# Designing a minibinder against a Rieske protein

The target is a Rieske (2Fe-2S) protein from the Bacteroidota/Chlorobiota group.

Target sequence: MSVKIGDRIFENGKEFIAVEFTSNLSENKGTLIRLGEEIEKQVALFRHQGKLFCLSNICPHRHQPSIYRGYVENGCVTCPEHFWTYRLDTGENINQKQGIKKLKTYEVIEKDGVILIHIDYFEKPK

Starting binder sequence: SKREIKAIKEMARELIKIQKLINENEDLPEKEMEKFAEEVKGKLREAMLEFLKKMGISPSALDEEEFKDMKVEDARMAMRLIFEMLLELLNN

Predicted complex (target, then binder):
């Protein structure tokens, strides 16, 4: 049974979309995925210490589409624009003292060599 | 190479440290900010020289004139450009 890019797959009671092949990810190198025409529908995929993470590509500091170009180390990604550092697993800014600017995260899994993400709230309301 | 990758990562960490130092000192009085800018310049210069050394590049490649009148805001911009270059090297 093979999964193809663009397939919608139910897993754990949630709908996922196949967005990329696992073999196209390098350790600690962000991969940009566009999920639609809207600028906000950009996500950055990361593999770090063997685990997959999916975060918004839009840095919440100045709304730059730059997270996929971030530096990854110690469970975090640092945006190259202003050096804000976010946890890969939660999106929380590790130096946040005021404001609650958090990088949005998405559930991501791997099945049959394909990366799946849960994106229900990117879809328009029925 | 492995040696170059290690040097690139070390430089990225140093830039992050310097950025943290700047963030922690944003509220200094104006006259103290000038002295702080000299500290930032020194740290950035030292980090650049160490990086060049580890990459096997002559320290003469560093343009010392760029540091002479560098303010803290200029250092932030320079570090952003350097950081992007480092990431490009790591990803290629």
């Amino acid at each position: 049974m093979s999964v193809k890019i663009g397939d919608r797959i139910f897993e754990n009671g949630k709908e996922f979309i196949a967005v990329e092949f696992t073999s196209n990810l390098s350790e600690n190198k962000g991969t940009l995925i566009r999920l639609g025409e809207e600028i906000e529908k950009q996500v950055a995929l990361f593999r770090h210490q063997g685990k997959l993470f999916c975060l918004s590509n839009i840095c919440p500091h100045r709304h730059q589409p730059s997270i996929y170009r971030g530096y990854v180390e110690n469970g975090c990604v640092t945006c190259p624009e202003h050096f804000w550092t976010y946890r890969l697993d939660t999106g929380e800014n590790i130096n946040q003292k005021q404001g609650i600017k958090k990088l949005k995260t998405y559930e991501v899994i791997e099945k049959d060599g394909v990366i799946l993400i849960h994106i229900d709230y990117f879809e328009k309301p029925k | 190479s492995k040696r170059e990758i290690k040097a690139i990562k070390e430089m990225a960490r140093e830039l992050i440290k310097i950025q943290k130092l700047i963030n922690e000192n944003e509220d200094l009085p104006e006259k103290e900010m000038e002295k702080f800018a000299e500290e930032v310049k020194g740290k950035l210069r030292e980090a650049m020289l160490e990086f060049l050394k580890k990459m096997g590049i002559s320290p003469s490649a560093l343009d010392e004139e760029e540091f002479k009148d560098m303010k803290v805001e200029d250092a932030r911009m320079a570090m952003r450009l350097i950081f992007e270059m480092l990431l490009e090297l790591l990803n290629n």

Every structure and outcome here is a computer prediction of the interface, not a laboratory measurement.

## The binder's first and third helices

What does K9F+R80Y do to the starting binder, our template until something ranks above it? The design ranks worse. A positive side chain on helix 1 and another on helix 3 become aromatic, but neither binder docks reliably, so contacts cannot explain the drop.

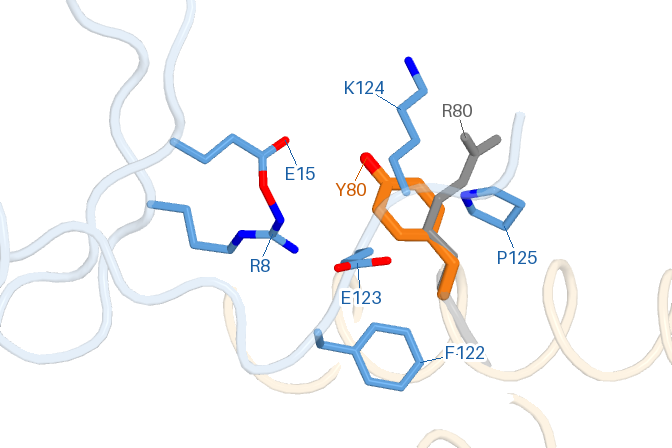
R80Y near target E15 and F122 to P125, with the old binder overlaid on the new pose, the old side chain gray, the new one orange and target residues blue. Throughout, dashed lines are the polar contacts of just the one model drawn; the text counts only contacts that most of the models share.

How about A12T+N91M? The ranking hardly moves. Binder position 12 on helix 1 gains a small polar branch and position 91, at the end of helix 3, turns hydrophobic, while the binder's placement stays uncertain.

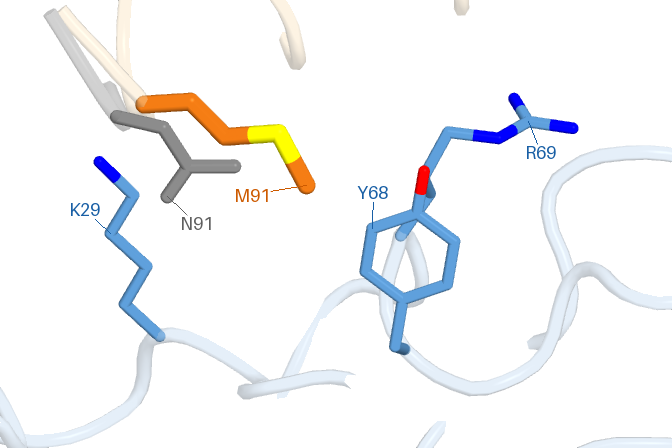
N91M with target K29, Y68 and R69.

What if we keep hydrophobic character and alter shape, with I16L+F83L? The calculation disfavors it. Helix 1 loses a branch next to the backbone and helix 3 loses a ring, though without a settled pose we cannot say which matters.

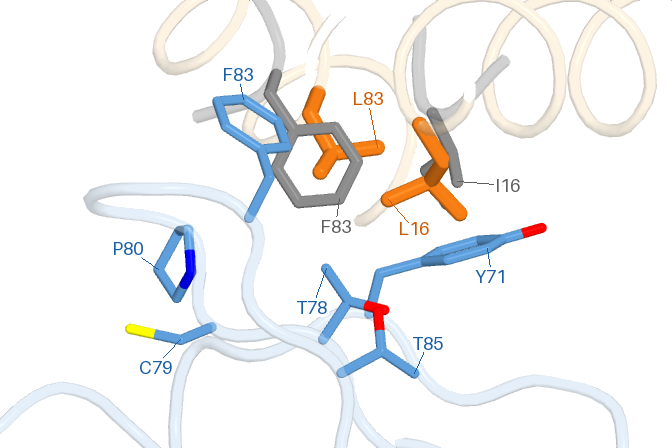
I16L+F83L with target Y71, T78, P80 and F83.

And F83R+L87I, roughly a turn apart on helix 3? This pair is predicted to impair binding. It swaps a ring for a charge and reshapes a nearby leucine. Lost hydrophobic surface could be the cost, but no dependable contacts confirm that.

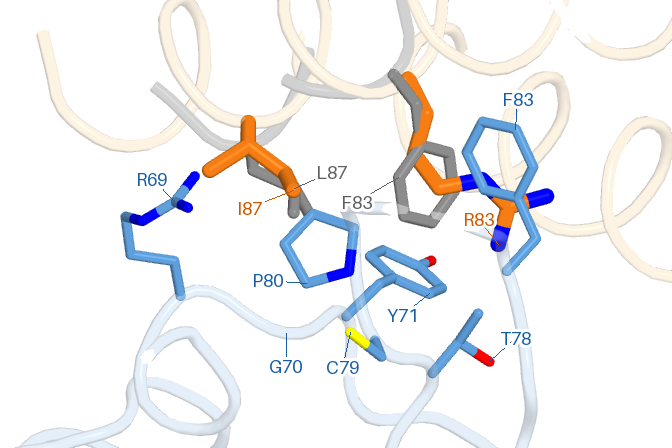
F83R+L87I with target R69, G70, Y71, P80 and F83.

Does I16L+R80Y, a new pairing of changes we have seen, behave differently? It too ranks worse, with no clear docking. Each change has now lost with different partners, which casts suspicion on both without isolating either.

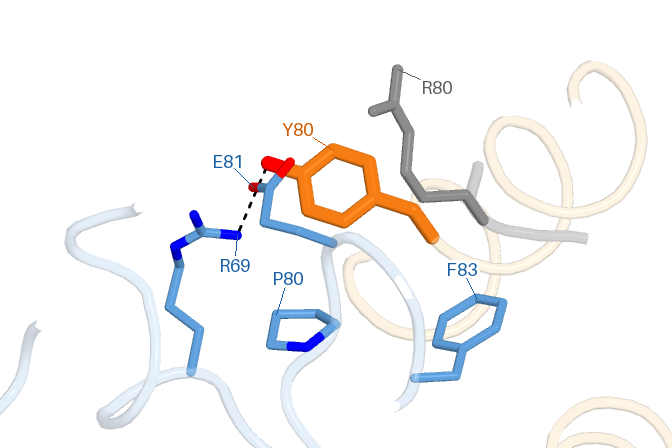
R80Y with target R69, P80, E81 and F83.

## Helix 3 and the helix 1 positions paired with it

What happens when R80F+F83L moves the aromatic ring a turn along helix 3? The design is disfavored by the calculation, and its pose remains unresolved. As with tyrosine, phenylalanine at binder position 80 removes a positive charge that may be useful.

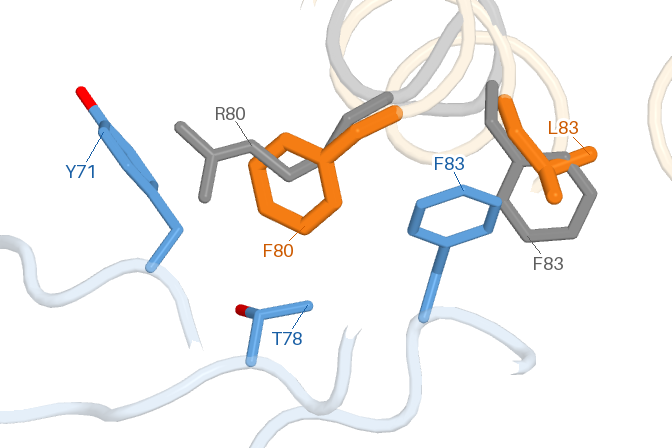
R80F+F83L near target Y71, T78 and F83, with the old binder overlaid on the new pose.

Where does E84R+N91Q land? About level with the template. Reversing one charge on helix 3 and lengthening an amide produces no trustworthy interface, so the tie says little about either position.

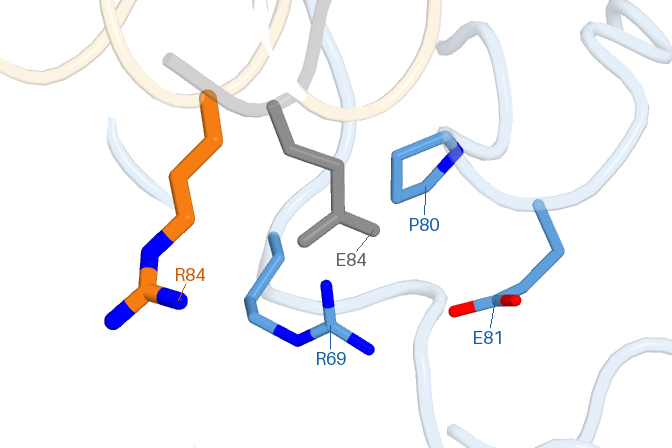
E84R with target R69, P80 and E81.

Suppose we shrink one hydrophobic residue and enlarge another, with I16V+L87F? Predicted binding suffers. Helix 1 gives up a carbon and helix 3 gains a rigid ring, but the docking is too uncertain to reveal a gap or a clash.

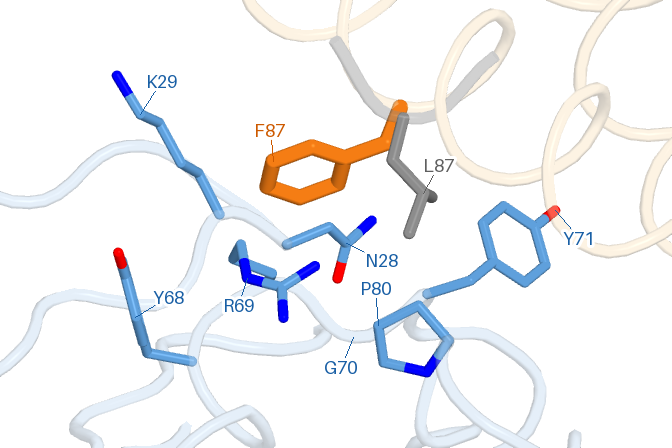
L87F with target K29, R69, G70 and Y71.

What comes of L15K+F83V? It ranks below the template. Both changes reduce hydrophobic surface, which could affect the binder's own fold as well as its fit to the target. There are no reliable contacts to decide between these explanations.

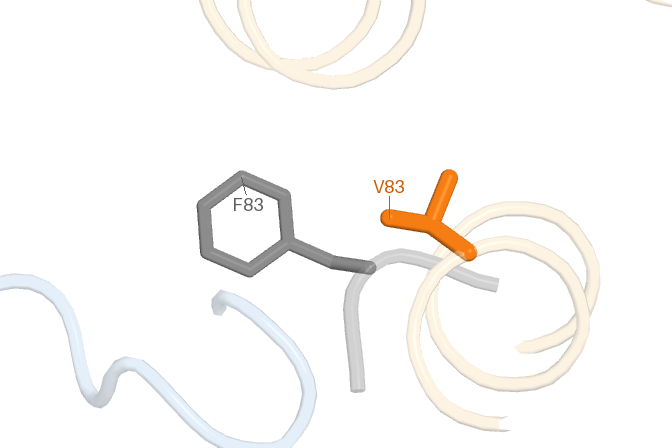
F83V, with the old binder overlaid on the new pose and no target residue close enough to draw.

How does K9E+I16F, entirely on helix 1, compare? The calculation disfavors this design, and again cannot place it firmly. Leucine, valine and phenylalanine at binder position 16 have all appeared in losing designs, though always beside another change.

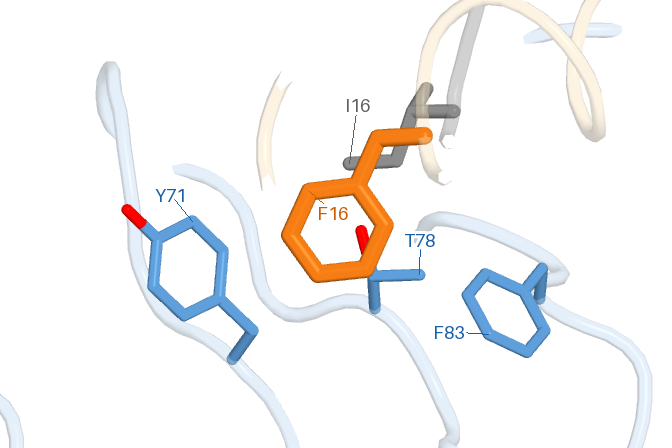
I16F with target Y71, T78 and F83.

What about R13K+E84S? It is predicted to impair binding. Lysine keeps the charge on helix 1 but offers fewer hydrogen bonds than arginine, while serine removes an acid from helix 3. Either might matter, and the doubtful poses leave that open.

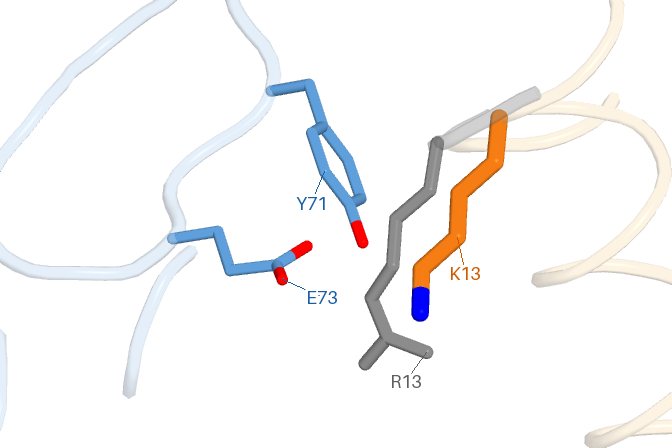
R13K with target Y71 and E73.

How do neighbouring rings fare, in R80F+F83Y? They rank worse, still without a defined interface. Even tyrosine, which adds only a hydroxyl at binder position 83, is part of a loss, although R80F could account for it alone.

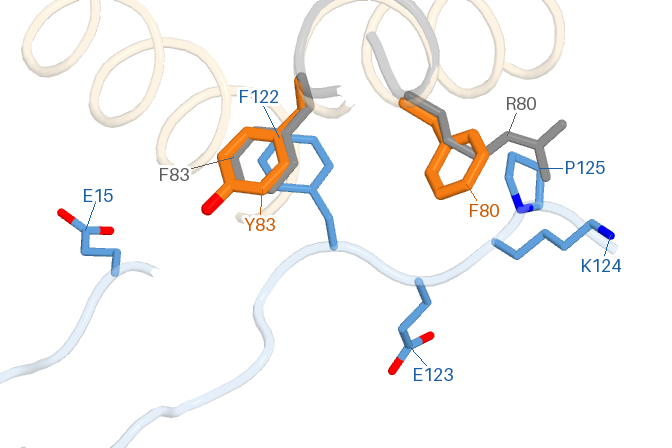
R80F+F83Y near target E15 and F122 to P125, with the old binder overlaid on the new pose.

## Along helix 1

What does K9W+N91I bring? A lower ranking. Polar side chains on helices 1 and 3 become hydrophobic, yet the extra greasy surface yields no convincing pose, and the drop has no explanation in contacts.

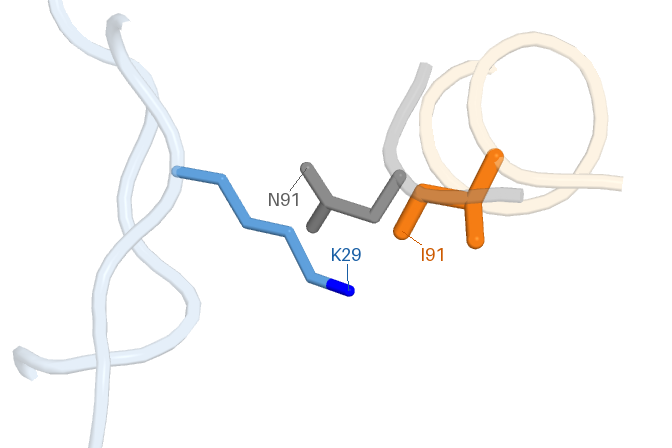
N91I with target K29.

And the conservative pair K9R+M79L? Predicted binding is essentially unchanged. Helix 1 keeps its positive charge, helix 3 keeps a hydrophobic residue, and the binder's position is as ambiguous as before.

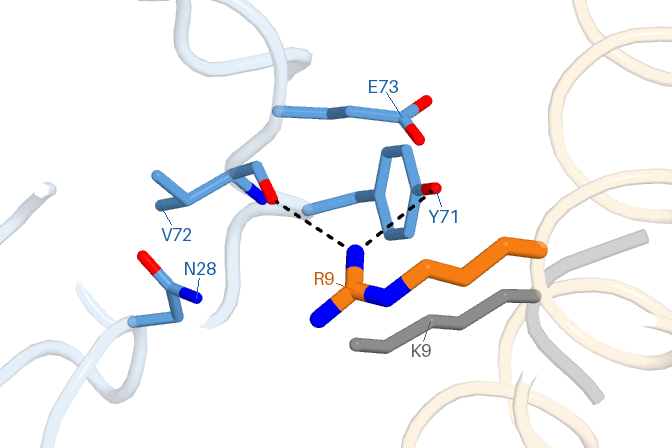
K9R with target N28, Y71, V72 and E73.

What if we add acids, with A12E+N91E? The design is disfavored by the calculation. The same positions took threonine and methionine with little effect, so negative charge may suit at least one of them poorly. No stable docking is available to check this.

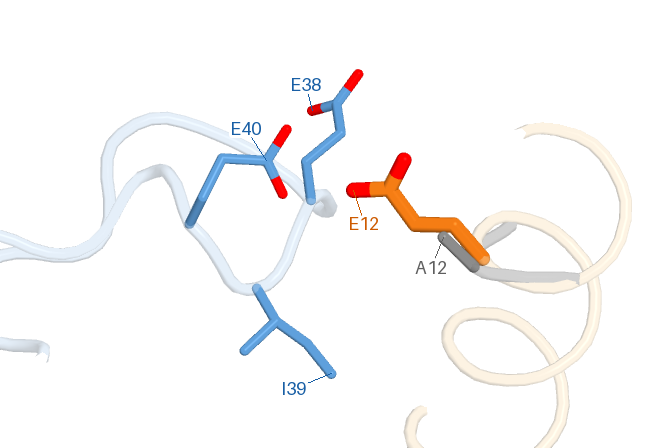
A12E near target E38, I39 and E40, with the old binder overlaid on the new pose.

What happens with the adjacent changes Q19G+K20R? The design ranks far better and becomes the template. Where there was no dependable placement, binder G19 now grazes target F83 and binder R20 rests against target N95.

Glycine usually destabilizes a helix, but having no side chain lets it approach another surface closely. One plausible reading is that the glutamine was in the way, and that its removal lets helix 1 settle beside the target's ring. Arginine's broad, flat tip may also suit the asparagine. Because the changes arrive together, neither can claim the gain alone.

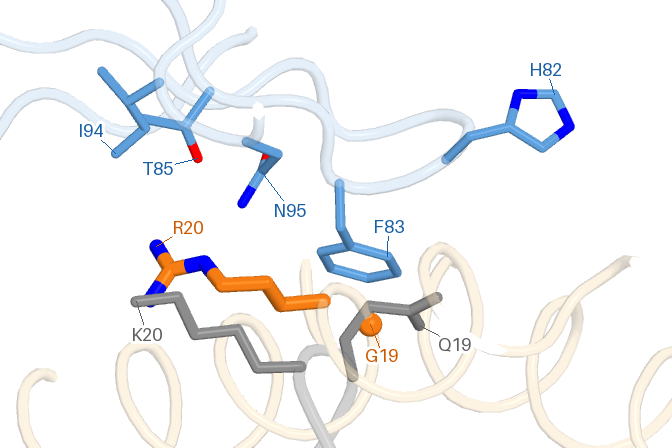
Q19G+K20R with target H82, F83, T85 and N95.

## Around the target's Y71

On this template, what does A12M+P29D do? It is predicted to improve binding, and both changes are carried forward. Binder A12 already lies against target Y71, and M12 keeps that partner with a longer, flexible side chain that could cover more of the ring.

Binder position 29 sits in a loop and makes no lasting contact with the target as either proline or aspartate. Methionine is therefore the likelier contributor, although an indirect effect from the loop is possible.

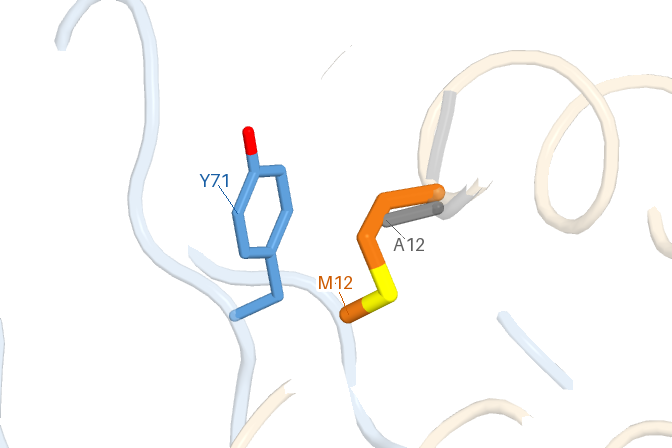
A12M with target Y71.

What follows if we add E4K+L87M? The calculation favors it, so it becomes the template. Binder L87 touches target Y71, whereas M87 reaches both Y71 and G70, and binder F83 also gains a contact with G70. An unbranched methionine may let helix 3 sit closer to the backbone that this glycine leaves exposed.

Binder position 4, on helix 1, has no consistent target contact before or after. Its charge reversal could still help, so the gain belongs to the pair.

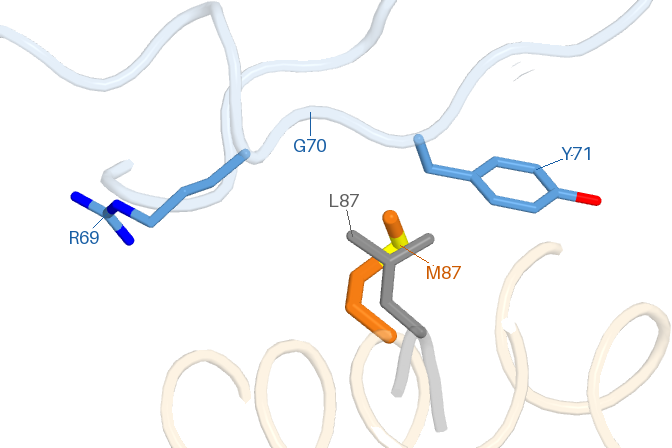
L87M with target R69, G70 and Y71.

## The interface as a whole

The best design overall carries E4K+A12M+Q19G+K20R+P29D+L87M. It ranks far better than the starting binder, and its interface is predicted with confidence.

Final binder sequence: SKRKIKAIKEMMRELIKIGRLINENEDLDEKEMEKFAEEVKGKLREAMLEFLKKMGISPSALDEEEFKDMKVEDARMAMRLIFEMLMELLNN

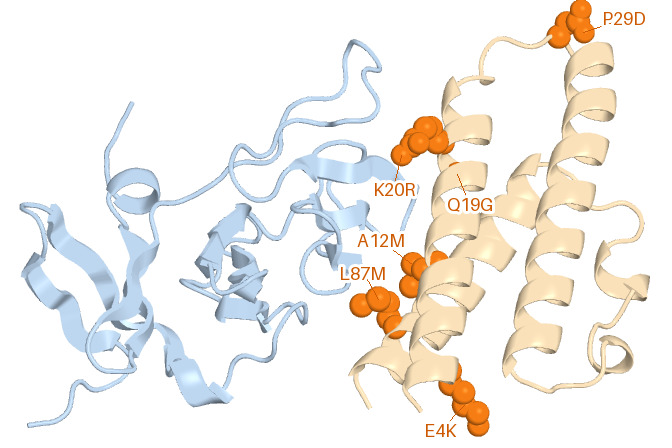
The final complex, with the target pale blue, the binder pale orange and the side chains that differ from the start as orange spheres.

So what does this target want? The predictions favor hydrophobic cover from helices 1 and 3, centred on target Y71. Binder M12, I16, F83, M87 and L90 all lie against that tyrosine. Binder I16 also meets target T78, and binder F83 reaches target G70, P80 and F83, the last also touched by binder M79. The favored pattern is flexible methionine at binder positions 12 and 87, isoleucine at 16 and phenylalanine at 83.

Around this patch, the predictions favor complementary charges. Binder R13 forms a salt bridge with target E73, binder R80 with target E81, and binder E84 with target R69. Binder N23 supplies a small polar group, making a hydrogen bond to the backbone of target H82, along with a backbone hydrogen bond to target K97 and a contact with target W84. Binder R76 leans on target H82, and binder N91 on target K29.

The predictions also favor keeping binder G19 and R20 together. Neither is among the final design's main contacts, yet a defined pose first appears with them, perhaps because they make room for the rest.

What should we avoid? The predictions disfavor designs that replace binder I16 or F83, put a ring at position 80, or add acids at 12 and 91 together. The final contacts make sense of much of this, but those changes were tested only in pairs, on a binder without a reliable pose, so they are cautions rather than rules.